An arginine, projecting from a helix, sat in the middle of the site on our target, a MaoC-like dehydratase from Sphingomonadaceae. The binder was a nanobody, numbered here sequentially rather than by antibody convention.

The target: MTSSAANSATVGFRLPERRYLVSQQLIRRYAEVSGDHNPLHLDPEFAKTTKFGCIIAHGMMTLAFVSQVMRDWAGPAWEDLGELAVTFVAPVYAEDEVVVRAEVKECAPGMRLCKVECWVGDRLTLTGEAGIRGEIAHG

The starting nanobody: QVQLQESGGGLVQAGGSLRLSCKASGISVDDIAVTWYRQAPGKERELVALIIIEPLAFTVDSVKGRFTISRDNVQNTVYLEMNNLKPEDTAVYYCNAEDLTTGEEYWGQGTQVTVSS

Co-folded model of the target and the binder:
Amino acid sequence: MTSSAANSATVGFRLPERRYLVSQQLIRRYAEVSGDHNPLHLDPEFAKTTKFGCIIAHGMMTLAFVSQVMRDWAGPAWEDLGELAVTFVAPVYAEDEVVVRAEVKECAPGMRLCKVECWVGDRLTLTGEAGIRGEIAHG
Amino acid sequence: QVQLQESGGGLVQAGGSLRLSCKASGISVDDIAVTWYRQAPGKERELVALIIIEPLAFTVDSVKGRFTISRDNVQNTVYLEMNNLKPEDTAVYYCNAEDLTTGEEYWGQGTQVTVSS
């Protein structure tokens, strides 16, 4: 991933899109280590009985993708000072490709903020804001 | 072209500590999910830890509180810090990387950890 440092400080700048494949294998590994074994994420026959109809990814996995985009933009300080305020508006299904989009809303000393969205094709799955407050060396 | 190299294994007494490294080349640790597995003699390989992106770094219950997985983007390396080691932790430890854009997987060659009682 690359971006121009000068352009990335401008309000309205759109960060380079990041794309993430949510493989069934990644979902299974996440379930095993997190302890979230809800059959909605793991059992196709159970998922058929739900309003979703198919296996869906854990919501925290989608948050991880947003977090990576923000770390790329805001630098290592994101890990200590990052904040997310988002809404999950639609499910991400197993084997979906999630596109993370972010637009700079504020970029000043002590405050950097993006509007963030996740999309699968034409379907919005997550929307909100992500940012950091506090003194940072690089933005 | 993508390669993972584990290191840091060895012989240690029970209660001791080791830090395993999984150094990636040909791909950034920011673009992969990394999983540590271990395989003891005569047993099936088992998942131990996963890092996707911090803070999504997790260990399985059997090692919770003793093992920590982390990522160093400068060294392009994922670490498994293992504390309070027990004889049952004896195994060959492998790192696995899944490319988060393609789903392609890569494996290291493994590093031996031996914990004596």
């Amino acid at each position: 991933m690359t971006s121009s440092a000068a352009n990335s400080a401008t309000v309205g700048f759109r960060l380079p899109e990041r794309r993430y494949l949510v493989s069934q294998q990644l979902i299974r590994r996440y379930a095993e280590v997190s302890g979230d074994h809800n059959p909605l994420h793991l059992d196709p026959e159970f998922a058929k009985t739900t309003k979703f109809g198919c296996i869906i990814a854990h919501g925290m996995m989608t948050l991880a993708f947003v977090s990576q985009v923000m770390r790329d933009w805001a630098g290592p300080a994101w890990e200590d000072l990052g904040e997310l305020a988002v809404t999950f508006v639609a499910p991400v299904y197993a084997e979906d490709e999630v596109v993370v989009r972010a637009e700079v809303k504020e970029c000043a000393p002590g405050m950097r903020l993006c509007k963030v969205e996740c999309w699968v094709g034409d379907r919005l799955t997550l929307t909100g804001e992500a940012g950091i407050r506090g003194e940072i060396a690089h933005g | 072209q993508v390669q993972l190299q584990e290191s840091g294994g060895g012989l240690v007494q029970a209660g001791g500590s080791l830090r395993l490294s999984c150094k990636a080349s040909g791909i950034s640790v920011d673009d992969i999910a990394v999983t540590w597995y271990r395989q003891a003699p005569g047993k099936e390989r088992e998942l131990v830890a996963l890092i996707i992106i911090e803070p999504l770094a997790f260990t399985v219950d059997s090692v919770k509180g003793r093992f920590t997985i982390s990522r160093d983007n400068v060294q392009n390396t994922v670490y498994l810090e293992m504390n309070n080691l027990k004889p049952e932790d004896t195994a060959v430890y492998y790192c696995n990387a899944e490319d988060l854009t393609t789903g392609e997987e890569y494996w290291g060659q493994g590093t031996q950890v031996t914990v004596s009682s």

Every structure was predicted, and every effect came from a computed assessment of the interface, not a measurement.

That arginine, target Arg29, made salt bridges with binder Glu98 and Glu105, while the nanobody's CDR2 covered a neighbouring hydrophobic patch. Each round began from the current lead, the best design so far.

We begin with Asp30→Ile and Asp31→Glu in CDR1. Asp30 lay near the target's like-charged Asp72, and Asp31 paired with its Arg18. In a word, the prediction was neutral. Ile30 only grazed the target and Glu31 lost the salt bridge, so relief of repulsion may have offset lost attraction. Neither was kept.

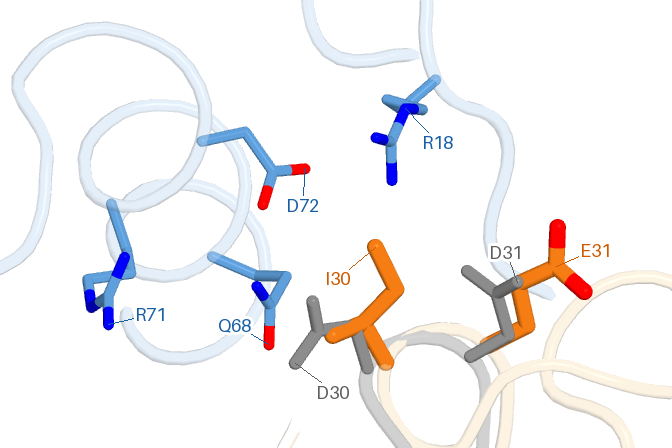
Asp30→Ile and Asp31→Glu, old side chains gray and new orange, with target Arg18, Gln68 and Asp72 in blue. In every panel, a dashed line is a polar contact in that particular model; the discussion ignores those that don't recur across predictions.

Round two combined Thr35→Gln, Ile52→Val and Gly103→Asp. Ile52 rested on target Leu26, while Thr35 and Gly103 brushed target Arg29 and Leu21. The mutations appeared to impair predicted binding severely. The model could not place this nanobody confidently, leaving no contacts to explain why.

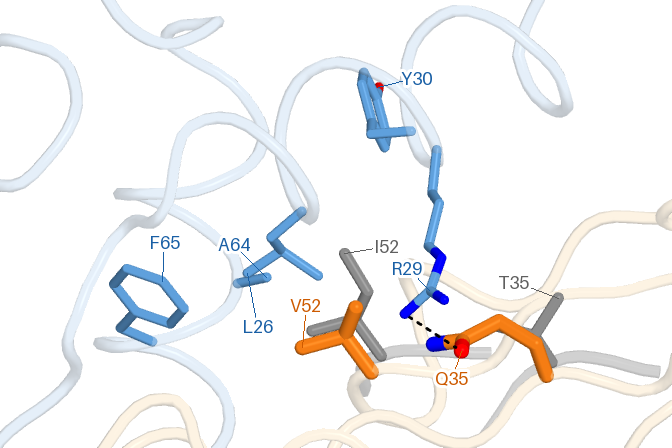
Ile52→Val and Thr35→Gln near target Leu26 and Arg29.

Next came Leu50→Lys, Phe58→Leu and Leu100→Phe. Leu50 and Phe58 both covered target Tyr30 and Val33, and Leu100 met target Tyr20. This binder was predicted to underperform the current lead badly. No reliable pose emerged. Burying lysine's charge in a hydrophobic patch was a plausible cause, though never isolated.

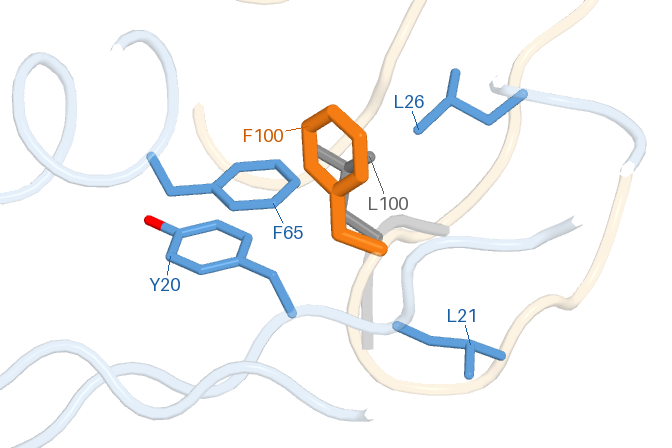
Leu100→Phe, laid onto the earlier pose, with target Tyr20, Leu26 and Phe65.

Round four tried Thr35→Glu and Glu105→Tyr, changing a light contact and a salt bridge with target Arg29. Computed scoring placed the pair far below the current lead. Glu35 gained a bridge to Arg29, but Tyr105 lay against target Gln25, and binder Asn96 and Glu98 lost their bonds to the arginine. One new bridge probably could not replace that network.

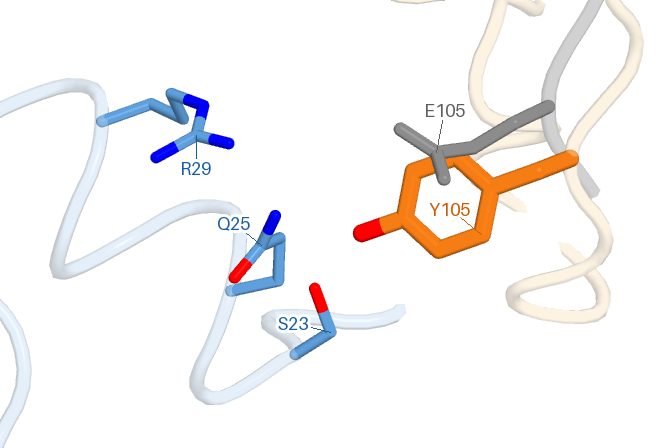
Glu105→Tyr beside target Gln25 and Arg29.

Round five brought Glu54→His and Leu100→Met. Glu54 faced the target's Glu79, acid against acid, while Leu100 touched its Tyr20. The modelled hold on the target was essentially unchanged. His54 settled against Glu79 and Met100 also reached target Leu26 and Phe65, but the extra contacts brought no clear gain, and the lead stood.

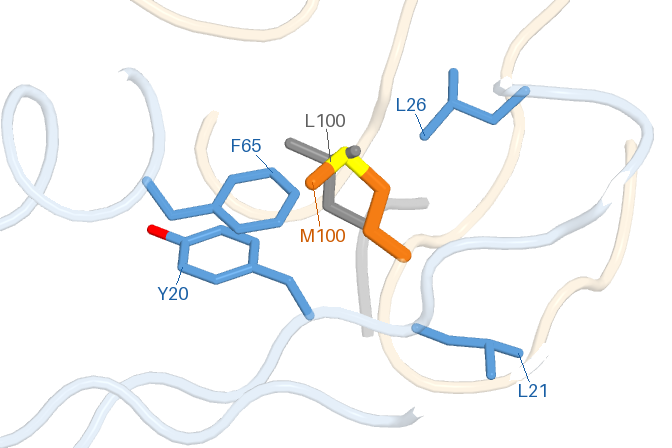
Leu100→Met among target Tyr20, Leu26 and Phe65.

Then came Asp31→Lys and Thr35→Trp, replacing the partner of target Arg18 and a small neighbour of target Arg29. If I had to sum up the prediction, I'd say much worse. Lys31 found no stable partner. Trp35 pressed on target Leu26 and Arg29, and binder Glu98 lost its salt bridge, suggesting that the ring crowded the arginine.

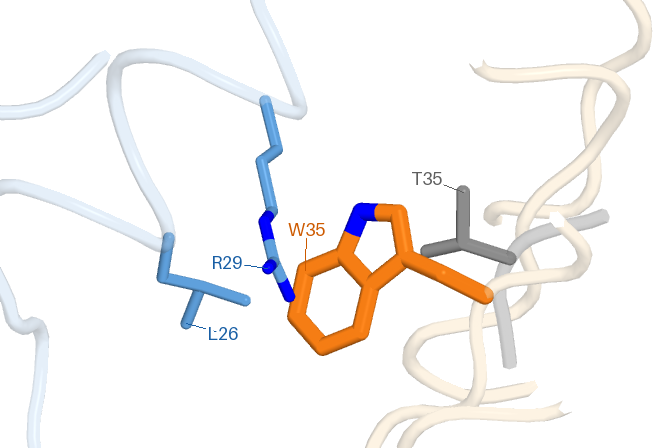
Thr35→Trp with target Leu26 and Arg29.

Round seven paired Asp31→Gln, again opposite target Arg18, with Gly103→Trp, where glycine skimmed target Leu21. Together they appeared to impair modelled binding. Trp103 lay on target Leu21 and Glu95, while Gln31 lost the salt bridge. That loss may have mattered, although round one had tolerated it.

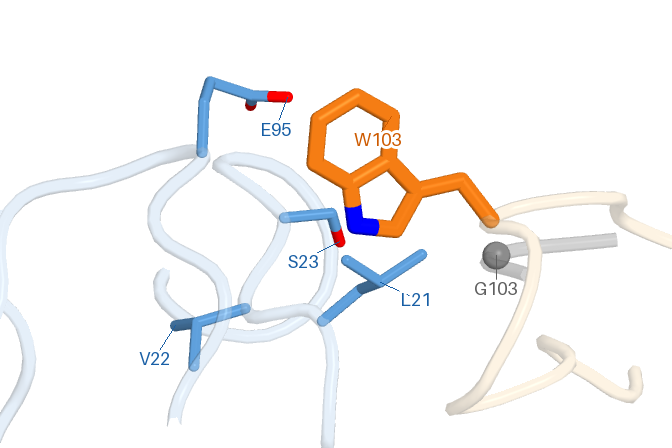
Gly103→Trp near target Leu21 and Glu95.

Round eight made Ile53→Thr and Glu54→Gln. Ile53 touched target Ala64 and Gln68, and Glu54 still faced target Glu79. This binder was predicted to outbind the current lead, and replaced it. Thr53 kept those contacts, and uncharged Gln54 rested on Glu79. Removing repulsion may have helped, but round five had removed it without benefit, so that was at most a partial explanation.

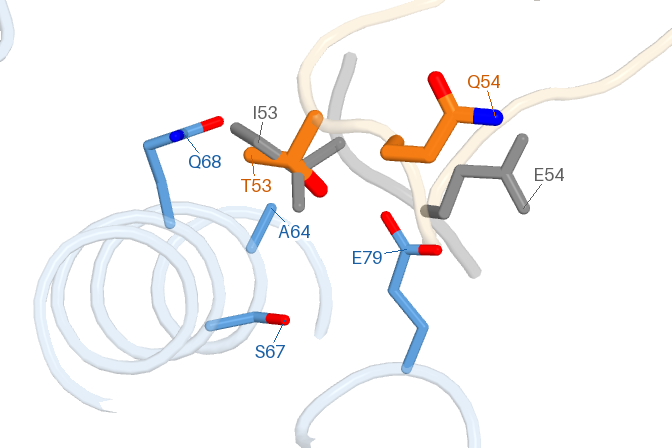
Ile53→Thr and Glu54→Gln with target Ala64, Gln68 and Glu79.

Glu98→Gln and Glu105→Gln followed, at the two residues salt-bridged to target Arg29. The calculation placed them below the current lead. Gln98 still hydrogen-bonded to target Ser23, and Gln105 bonded to target Gln25 and Arg29, but both bridges were gone. Glutamine has nearly glutamate's shape, so charge was probably the missing ingredient.

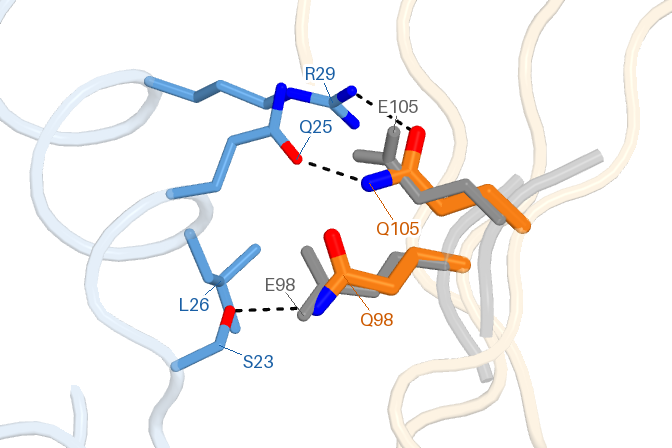
Glu98→Gln and Glu105→Gln around target Ser23, Gln25 and Arg29.

Round ten tried Thr35→Tyr and Ile52→Thr, where the old side chains leaned on target Arg29 and Leu26. The predicted hold was far weaker. Without a trustworthy pose, I could only guess at crowding beside the arginine or lost hydrophobic contact with the leucine.

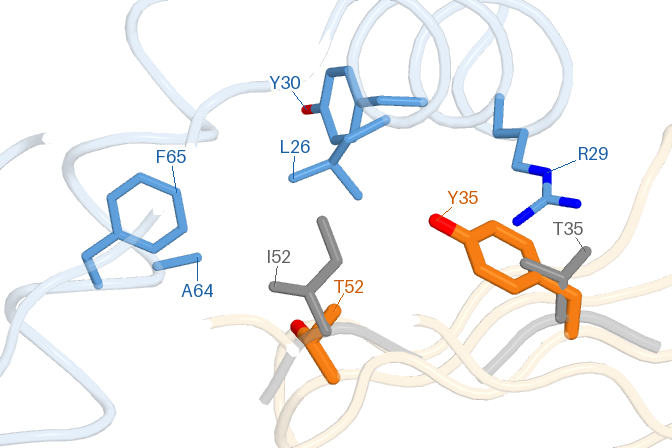
Ile52→Thr and Thr35→Tyr near target Leu26 and Arg29.

Round eleven combined Thr59→Arg, Asn96→Leu and Thr101→Ile. Both threonines hardly reached the target, whereas Asn96 hydrogen-bonded to its Arg29. My word for this prediction would be neutral. Arg59 and Ile101 stayed peripheral, and Leu96 lay against Arg29, perhaps trading a hydrogen bond for comparable packing. None was carried forward.

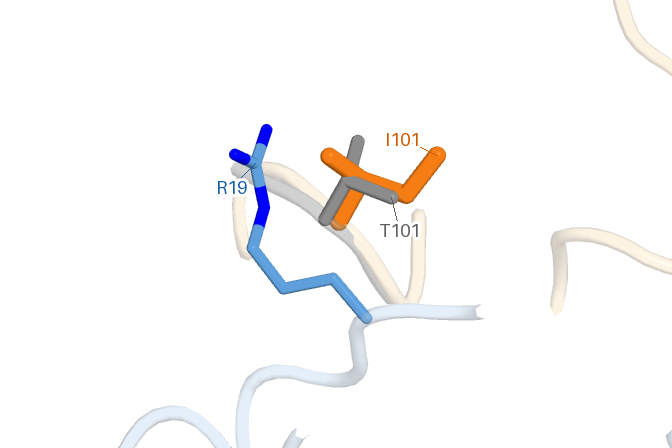
Thr101→Ile beside target Arg19.

Next were Thr35→Val, Glu98→Asp and Leu100→Ile. Thr35 and Glu98 engaged target Arg29, Glu98 also bonded to target Ser23, and Leu100 touched target Tyr20. The trio appeared to impair computed binding greatly. Yet the contacts largely survived, with Asp98 switching its hydrogen bond to target Gln25, so they did not explain so large a drop.

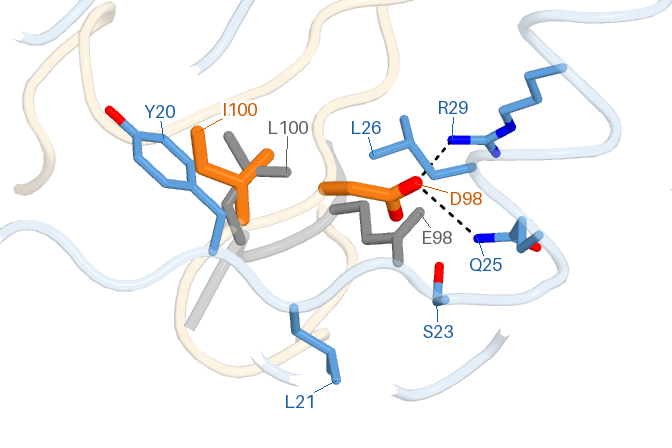
Leu100→Ile and Glu98→Asp with target Tyr20, Ser23, Gln25 and Arg29.

Round thirteen introduced Asp30→Tyr, Asp31→Trp and Leu100→Trp. Both aspartates bonded to target Arg18, Asp30 through its backbone, and Leu100 sat on target Tyr20. This binder was expected to fall far short of the current lead. Tyr30 engaged target Gln68 and Asp72, Trp31 lay on Arg18 without a salt bridge, and Trp100 kept leucine's contacts. The rings may have been too bulky, but the contacts singled out no culprit.

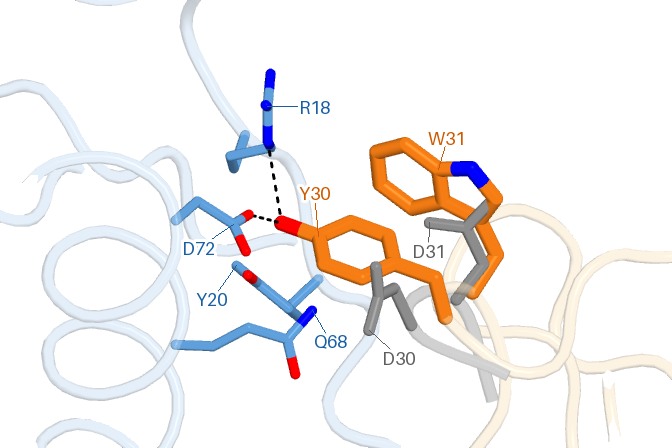
Asp30→Tyr and Asp31→Trp near target Arg18, Gln68 and Asp72.

Round fourteen tried Thr53→Leu and Thr101→Ala. Thr53 touched target Ala64 and Gln68, and Thr101 grazed target Arg19 and Leu21. Computed scoring put the pair level with the current lead, which stayed. Leu53 added target Tyr20 and Phe65, but binder Arg71 now sat near the target's own Arg71, possibly cancelling the gain.

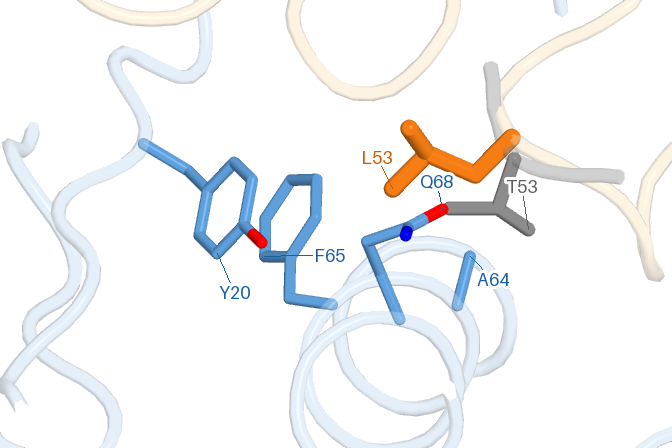
Thr53→Leu among target Tyr20, Ala64, Phe65 and Gln68.

Then came Gln54→Tyr, Phe58→Leu and Asp99→Ser. Gln54 touched target Glu79, Phe58 covered target Tyr30 and Val33, and Asp99 had no lasting contact. The predicted hold was stronger, and this variant became the current lead. Tyr54 spread across target Arg71, Trp78 and Glu79, its backbone bonding to target Gln68. Leu58 added target Ser34, and binder Thr53 hydrogen-bonded to the target's Ala64 backbone. Tyrosine's broad ring plausibly suited that surface, though no mutation was tested alone.

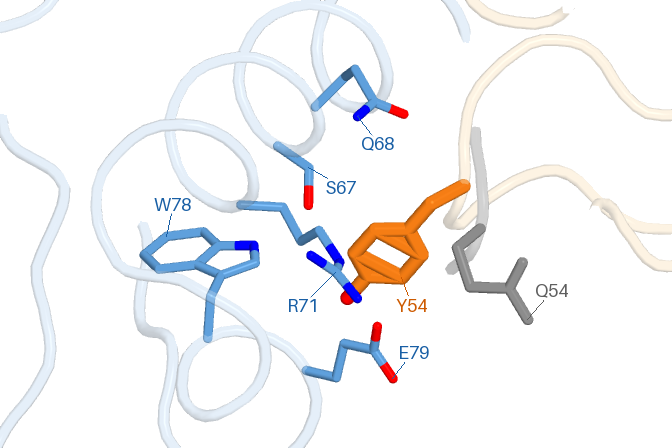
Gln54→Tyr with target Gln68, Arg71, Trp78 and Glu79.

Round sixteen combined Leu58→Met, Thr101→Tyr and Gly103→Leu. Leu58 covered target Tyr30, Val33 and Ser34, while the other two skimmed the edge of the site. This binder was predicted to match the current lead, and was not adopted. Met58 preserved the contacts, Tyr101 reached target Arg19, and Leu103 met target Leu21 and Ser23, perhaps too exposed a rim to reward packing.

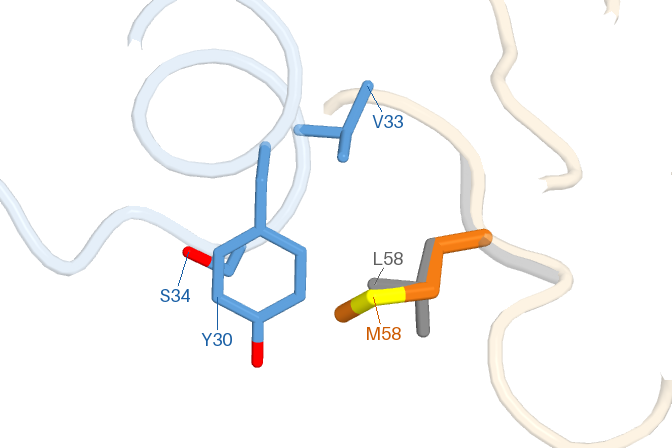
Leu58→Met against target Tyr30, Val33 and Ser34.

The best design therefore came from round fifteen. It carried Ile53→Thr, Glu54→Tyr, Phe58→Leu and Asp99→Ser, had a confidently modelled interface, and was predicted to bind far better than the start.

Its sequence: QVQLQESGGGLVQAGGSLRLSCKASGISVDDIAVTWYRQAPGKERELVALIITYPLALTVDSVKGRFTISRDNVQNTVYLEMNNLKPEDTAVYYCNAESLTTGEEYWGQGTQVTVSS

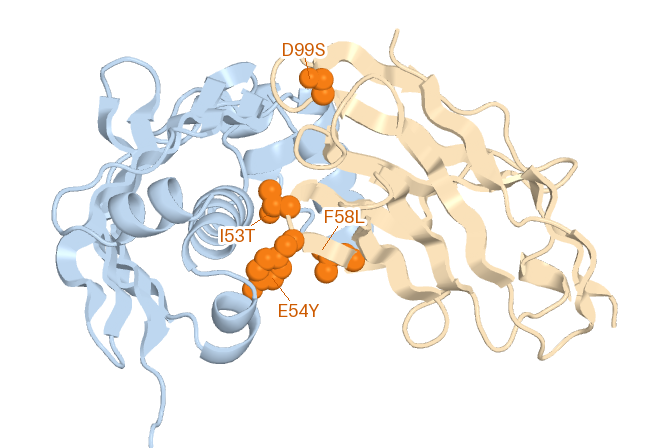
The final complex, target pale blue and binder pale orange, with side chains that differ from the start as orange spheres.

So what did this target want? The predictions favored glutamates at binder positions 98 and 105 around target Arg29, supported by binder Tyr37 and a small Thr35. They favored hydrophobic side chains at binder 47, 50, 52, 56 and 58 over target Leu26, Tyr30 and Val33, and leucine or methionine at 100, against target Tyr20 with a backbone bond to target Leu21. Both gains included an uncharged replacement at binder 54, ultimately a tyrosine reaching target Trp78.

They disfavored neutralizing the two glutamates, and extra bulk at the rim of CDR3 brought no gain. Every variant that changed binder Thr35, Leu50 or Ile52 also fared far worse, though always alongside other mutations, so the blame remained shared.